# A minibinder against a CARD domain

An isoleucine stands out near the end of a target helix, a nonpolar landmark between an acidic stretch and a short loop. It belongs to a CARD domain-containing protein from Anabas testudineus, and a 91-residue minibinder faces it with helices 1 and 4.

Target sequence: MDSETQKLAAVRTQFVSRVSQPVLCKLLDKLLEDRVITEDEMEVISITAHRAEKARMLIDTVRRKGSEASSALISALCEEDPCISTELKLM

Starting binder: SRERAREYAELLPFILEQAKKVRGISLERLREVIELLARAMGGGGEEYLRRALELAEALGEEEEEEDEEAREFFRRLREIIRRRAARAAAA

In silico complex, binder last:
């Protein structure tokens, strides 16, 4: 198990409960731009109602895609919400 | 094109299911958008995508003052339509 995927697994519950809707939108846009997620994944995740469900889909999709995708999400979160990233010990 | 029709057939019902979870969305009016998208995907072309976008914009403007969740839902729906229209124009 690589460290980046493990980091996301360890913080999954806190990520889902803490991440805001505006930050989720920025993360989705960034990950699509960097081709970490596909157009189809973006469409399904982005139209999912309720913030917590959207957050679950995003982090689980990224974890399933592997270590590069996991690292990209961690980097994007550190850029978009340094406060939560510090609290989750991702920085 | 048959594969694309199947992909749209899965997305459109998913959009309707998610809309049921969001306050302030008229399912009757959203169904009008969905019908236009279905016609575009069934070979009707870019004209139906443009009409779907116009209707989604009108609905989004009506929703912006009522409910943040509805406003965000229509913003994402418009983004999905715009991206698909761009892909169709490039083809």
């Amino acid at each position: 198990m690589d460290s980046e995927t493990q980091k996301l697994a360890a913080v999954r519950t806190q990520f889902v409960s803490r991440v805001s809707q505006p930050v989720l939108c920025k993360l989705l846009d960034k990950l699509l731009e960097d081709r970490v997620i596909t157009e189809d994944e973006m469409e399904v995740i982005s139209i999912t109602a309720h913030r917590a469900e959207k957050a679950r889909m995003l982090i689980d999709t990224v974890r399933r895609k592997g270590s590069e995708a996991s690292s990209a999400l961690i980097s994007a979160l550190c850029e978009e919400d340094p406060c939560i990233s510090t609290e989750l010990k991702l920085m | 094109s048959r594969e694309r029709a199947r992909e749209y057939a899965e997305l459109l019902p998913f959009i309707l299911e998610q809309a049921k979870k969001v306050r302030g969305i008229s399912l009757e009016r959203l169904r009008e958008v969905i019908e236009l998208l279905a016609r575009a995907m069934g070979g009707g072309g870019e004209e139906y995508l443009r009409r779907a976008l116009e209707l989604a914009e009108a609905l989004g403007e009506e929703e912006e003052e009522e409910d943040e969740e509805a406003r965000e839902f229509f913003r994402r729906l418009r983004e999905i339509i715009r991206r698909r229209a761009a892909r169709a124009a490039a083809a």

All structures and binding effects here are computed, and however reasonable they seem, none has been measured. Each mutant carries one swap in the binder and is compared with the reference, the best design so far.

## Ile47 and its neighbours

Problem: Binder Ile80, on helix 4, rests against target Glu43 and Ile47. What does swapping Ile80 to Val do?

Solution: The mutant is predicted to bind worse. Val80 keeps Glu43 but loses Ile47, which binder Leu77 now touches. Valine, one carbon smaller, probably cannot fill the space.

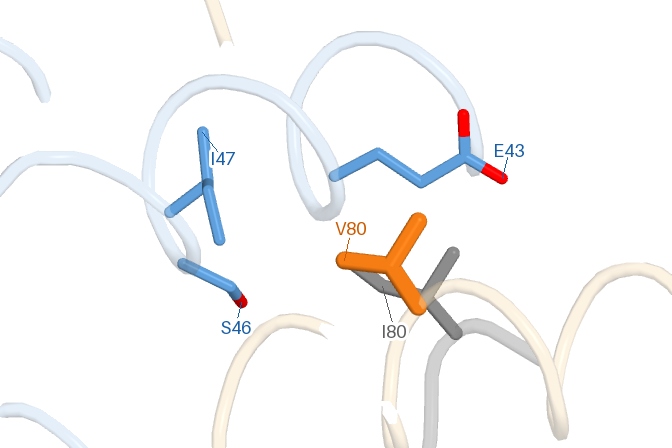
Ile80 to Val near target Glu43 and Ile47, with the old side chain gray, the new one orange and target residues blue. In every panel, a dashed line is a polar contact in that particular model; the text follows the consensus of the predictions, so the two can differ.

Problem: On helix 1, binder Phe14 lies against target Val44 and Ile47. How does Phe14 to Tyr compare?

Solution: This swap is expected to help, and the mutant becomes the reference. The ring keeps its contacts and gains a hydrogen bond to target Thr48, which likely explains the improvement. Elsewhere, binder Arg83 shifts its salt bridge from target Glu39 to Asp29.

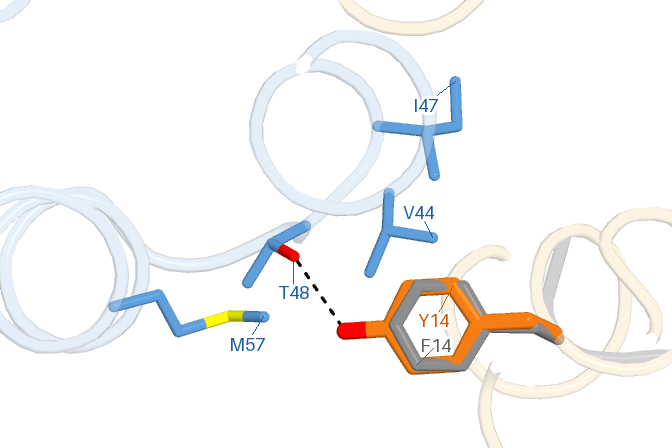
Phe14 to Tyr beside target Val44, Ile47 and Thr48.

Problem: Binder Tyr14 covers target Val44 and Ile47 and bonds to Thr48. What follows from Tyr14 to Asn?

Solution: Binding is predicted to be much weaker. Asn14 only grazes Val44 and Ile47, and the hydrogen bond disappears. A short amide seems to lack both the ring's surface and its reach.

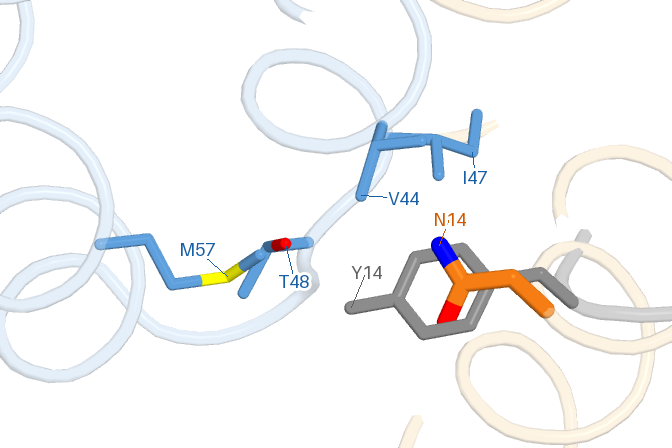
Tyr14 to Asn near target Val44, Ile47 and Thr48.

Problem: With binder Tyr14 again against target Val44, Ile47 and Thr48, what about Tyr14 to Arg?

Solution: The mutant scores below the reference. Arg14 keeps those partners and adds a hydrogen bond to the Val44 backbone, contact with target Met57 and a salt bridge to target Glu53, while binder Ile15 loses Ile47. More contacts need not mean a better fit: a flexible, charged chain may suit this nonpolar patch less than a ring does.

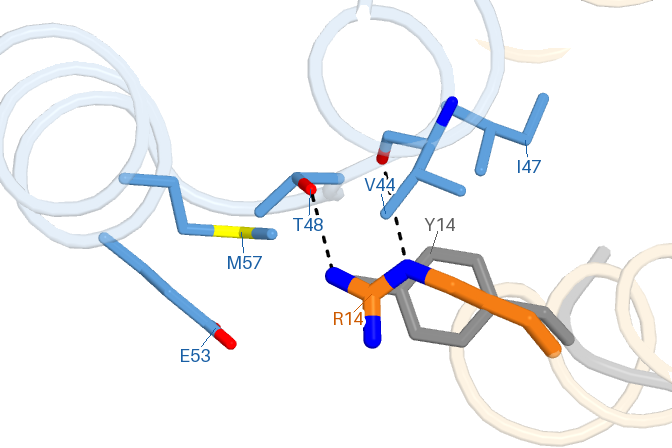
Tyr14 to Arg among target Val44, Ile47, Thr48, Glu53 and Met57.

## Along the Glu39 and Glu43 face

Problem: Binder Arg87 leans on target Glu39 and forms salt bridges with it and Glu43. What happens with Arg87 to Phe?

Solution: A weaker binder is expected. Phe87 hardly reaches Glu39, and the salt bridges are gone, probably the main cost on so acidic a surface.

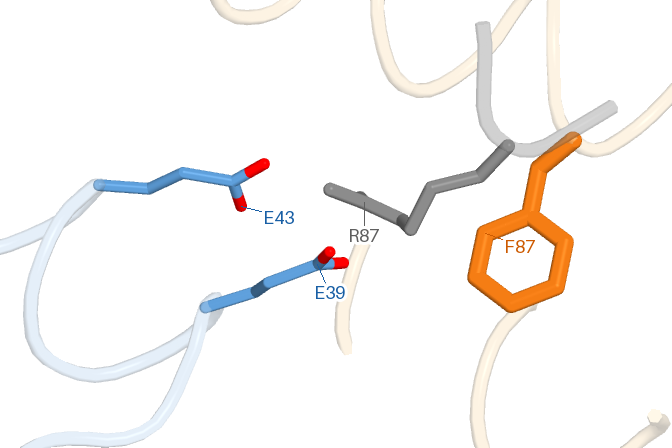
Arg87 to Phe opposite target Glu39 and Glu43.

Problem: Binder Ile80 spans target Glu43 and Ile47. How does Ile80 to Thr fare?

Solution: It is predicted to bind far worse. Like valine, threonine retains only Glu43. The two are similar in shape, so the larger penalty may come from placing a hydroxyl in a nonpolar spot.

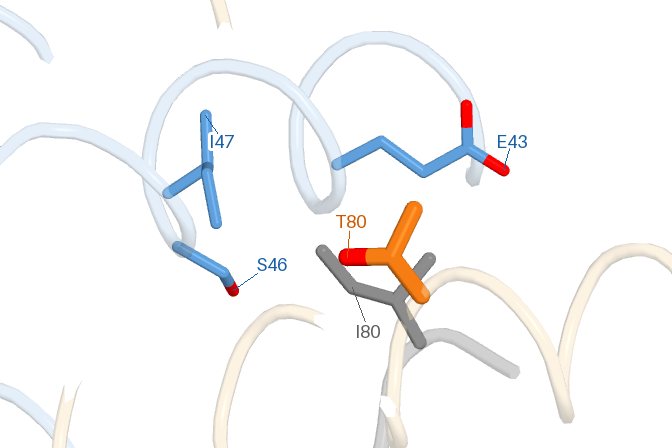
Ile80 to Thr near target Glu43 and Ile47.

## The early turns of helix 1

Problem: Binder Pro13 makes no lasting contact with the target. What is the effect of Pro13 to Glu?

Solution: The mutant scores above the reference and replaces it. Glu13 makes no lasting contact either, though binder Arg83 returns from target Asp29 to Glu39. Proline interrupts a helix's backbone hydrogen bonds, so its removal may steady helix 1.

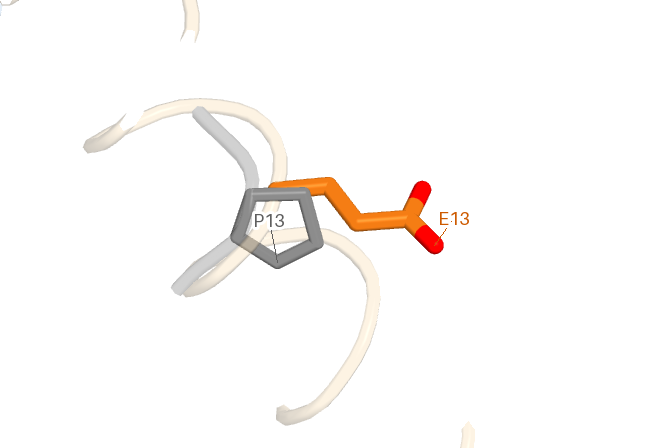
Pro13 to Glu, with no target residue close enough to draw.

Problem: Binder Glu7 sits near target Asp40, another negative charge. What does Glu7 to Trp do?

Solution: The swap is expected to hurt badly. Trp7 finds no stable partner, and binder Arg83 loses its bridge to target Glu39. The contacts do not explain so large a drop.

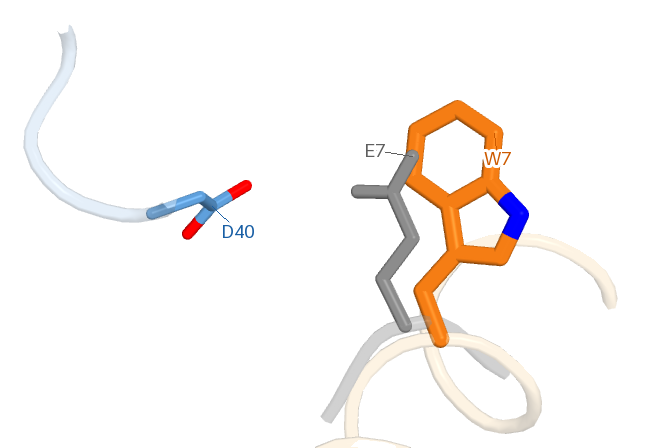
Glu7 to Trp near target Asp40.

## Helix 4 from Ile47 to Glu39

Problem: Binder Ile80 still touches target Glu43 and Ile47. With Tyr14 and Glu13 in place, how does Ile80 to Val compare?

Solution: Once more, the mutant is predicted to bind more weakly. Val80 again misses Ile47, suggesting that the need for reach persists in this background.

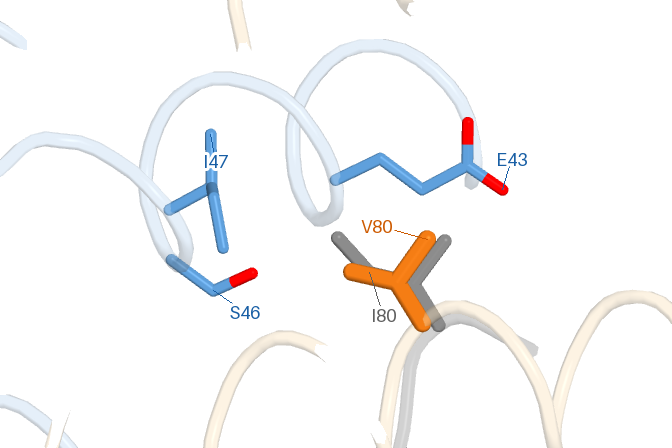
Ile80 to Val beside target Glu43, Ser46 and Ile47.

Problem: The ring of binder Phe73 presses on target Ile47. What comes of Phe73 to Val?

Solution: The mutant scores far below the reference. No reliable bound arrangement emerges, so new contacts cannot be described. Valine is probably too small to stand in for the ring.

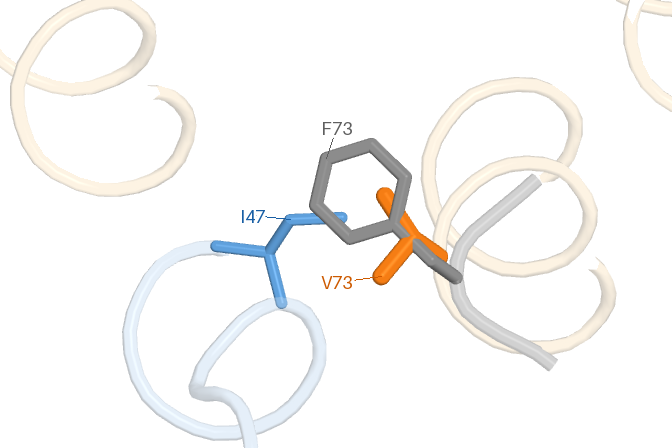
Phe73 to Val, laid onto the earlier design's pose, near target Ile47.

Problem: Binder Arg83 forms a salt bridge with target Glu39. What is the result of Arg83 to Tyr?

Solution: A much weaker binder is expected, and its placement on the target is uncertain. A rigid, neutral ring may be a poor match for the acidic surroundings.

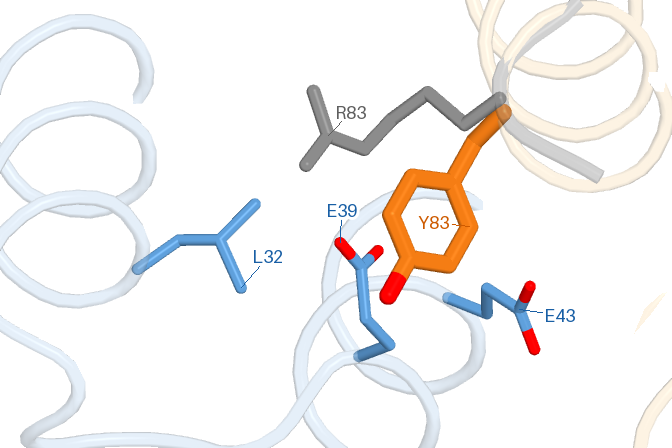
Arg83 to Tyr, laid onto the earlier design's pose, near target Leu32, Glu39 and Glu43.

Problem: Starting from the same pairing of binder Arg83 with target Glu39, what about Arg83 to Ile?

Solution: This mutant is also predicted to bind far worse, with no dependable docking. Tyrosine and isoleucine differ in shape, which points to the lost charge or flexible length as a shared cause.

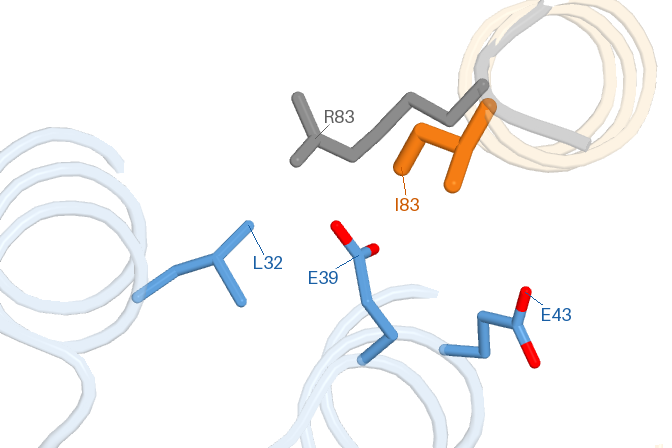
Arg83 to Ile, laid onto the earlier design's pose, near target Leu32, Glu39 and Glu43.

## Either side of Ile47

Problem: From helix 1, binder Ile15 nestles against target Ile47. How does Ile15 to Lys fare?

Solution: Predicted binding is far weaker, and the complex has no well-defined arrangement. Lysine would likely put a charge where it is poorly hydrated.

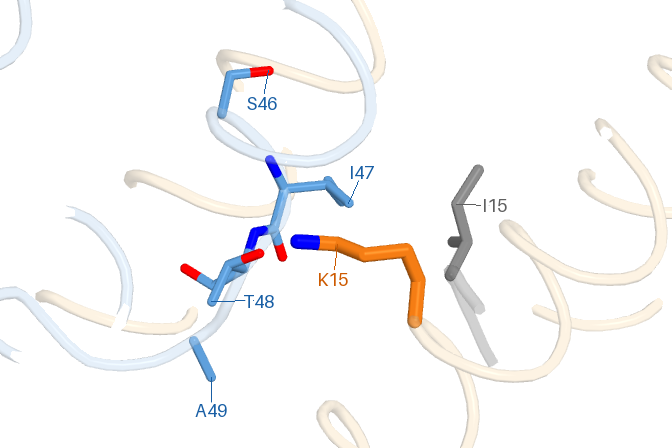
Ile15 to Lys, laid onto the earlier design's pose, near target Ser46, Ile47 and Thr48.

Problem: From helix 4, binder Phe73 also meets target Ile47. What does Phe73 to Glu do?

Solution: It is expected to hurt severely, and no trustworthy binding position is found. Together with the valine mutant, this suggests the position needs both bulk and nonpolar character.

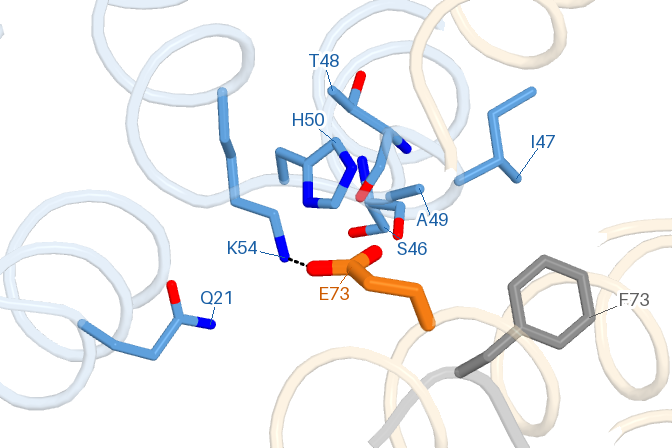
Phe73 to Glu near target Ser46, Ile47 and Lys54.

## The arginines of helix 4

Problem: In the reference, binder Arg84 makes salt bridges with target Asp40 and Glu43. What follows from Arg84 to Gly?

Solution: The mutant scores far lower, without a convincing bound structure. Glycine removes the charge and tends to loosen helices, and either effect could be responsible.

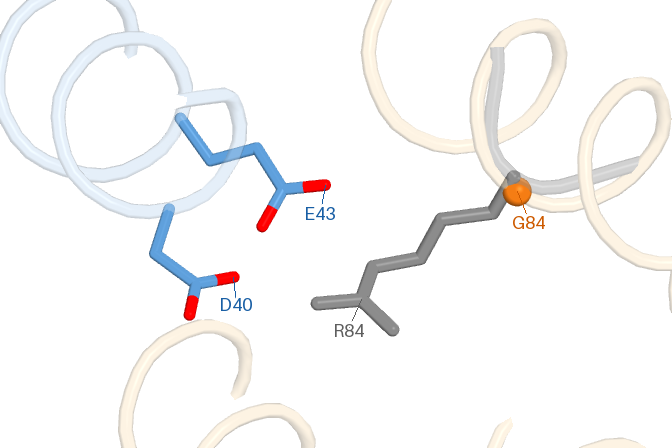
Arg84 to Gly, laid onto the earlier design's pose, opposite target Asp40 and Glu43.

Problem: Binder Arg87 pairs with target Glu39 and Glu43. How does Arg87 to Met compare?

Solution: The swap is predicted to make binding worse. Met87 holds no lasting contact, although binder Arg83 now rests on Glu39. Methionine is long and flexible, so, as with phenylalanine, the missing charge is the likely cause.

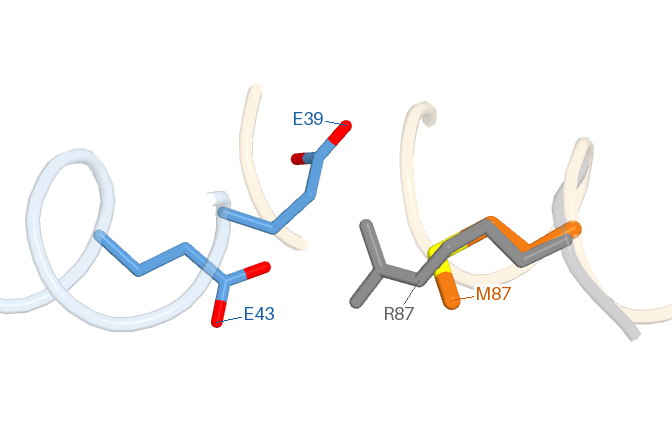
Arg87 to Met opposite target Glu39 and Glu43.

Problem: Binder Arg76 touches target Ser46 and lies close to the positively charged target Lys54. What happens with Arg76 to Gln?

Solution: This mutant is predicted to bind more tightly and becomes the reference. Gln76 keeps Ser46, and its neutral amide presumably relieves repulsion from Lys54. Binder Glu72 now meets target Gln21 and binder Arg83 meets target Met42, while binder Arg84 lets go of Asp40.

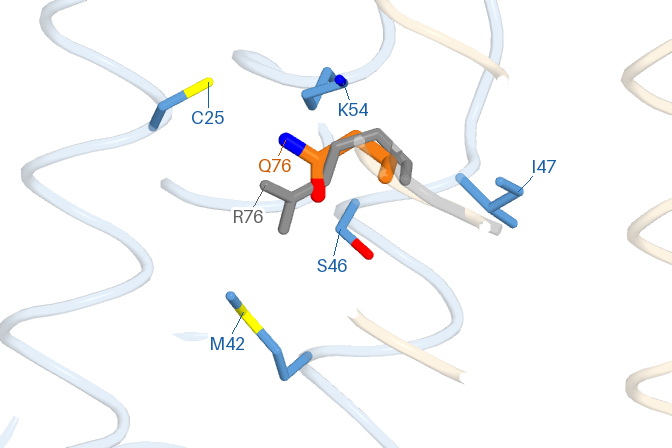
Arg76 to Gln near target Met42, Ser46 and Lys54.

## The loop and the helix before it

Problem: Binder Gln18 lies against target Thr48 and hydrogen-bonds to the backbone of Ala49. What is the effect of Gln18 to Glu?

Solution: The mutant scores about level with the reference, which keeps Gln18. Glu18 makes the same contacts, probably because both side chains have a similar shape and can accept a hydrogen bond.

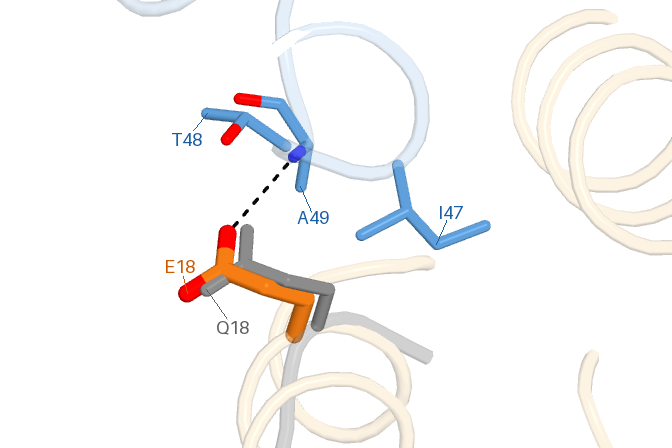
Gln18 to Glu beside target Thr48 and Ala49.

Problem: Binder Ile80 sits against target Glu43 and Ile47. What does Ile80 to Asn do?

Solution: It is expected to be a far weaker binder, and no credible docking results. As with threonine, a short polar side chain appears especially costly here.

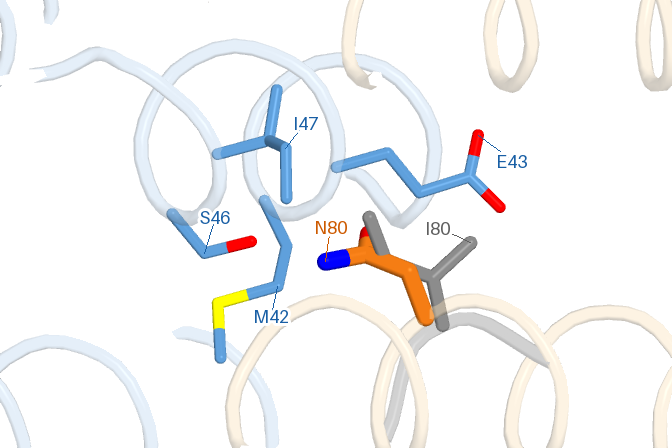
Ile80 to Asn, laid onto the earlier design's pose, near target Glu43 and Ile47.

## What the target wants

The best design carries Pro13 to Glu, Phe14 to Tyr and Arg76 to Gln. It is predicted to bind far better than the starting binder, and its interface is modelled with confidence.

Final binder: SRERAREYAELLEYILEQAKKVRGISLERLREVIELLARAMGGGGEEYLRRALELAEALGEEEEEEDEEAREFFRQLREIIRRRAARAAAA

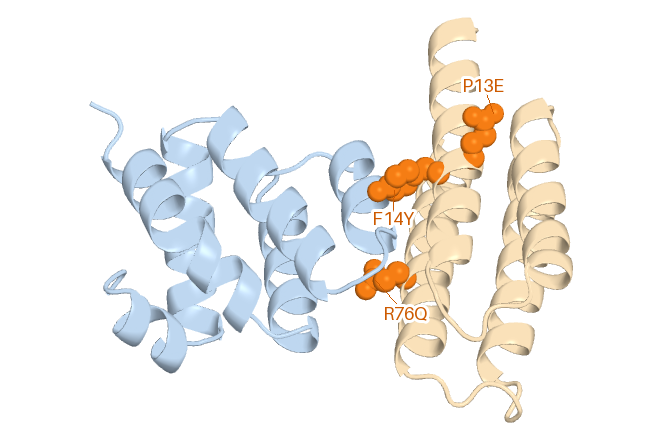
The whole final complex, with the target pale blue, the binder pale orange and the side chains that differ from the start as orange spheres.

The predictions favor a nonpolar cluster around target Ile47, built from binder Tyr14, Ile15, Phe73 and Ile80. Tyrosine suits position 14 because it can also cover target Val44 and hydrogen-bond to Thr48. At the adjoining loop, glutamine and glutamate serve about equally at binder position 18.

Toward the target's acidic stretch, the predictions favor arginine at binder positions 83, 84 and 87. In the final model Arg84 and Arg87 supply the salt bridges, to Glu43 and Glu39, while Arg83 rests on Met42. Near target Lys54, neutral glutamine is preferred to arginine at binder position 76.

The predictions argue against smaller or charged side chains around Ile47 and neutral replacements for the arginines facing the acidic stretch. On helix 1, they favor glutamate over both tryptophan at position 7 and proline at position 13.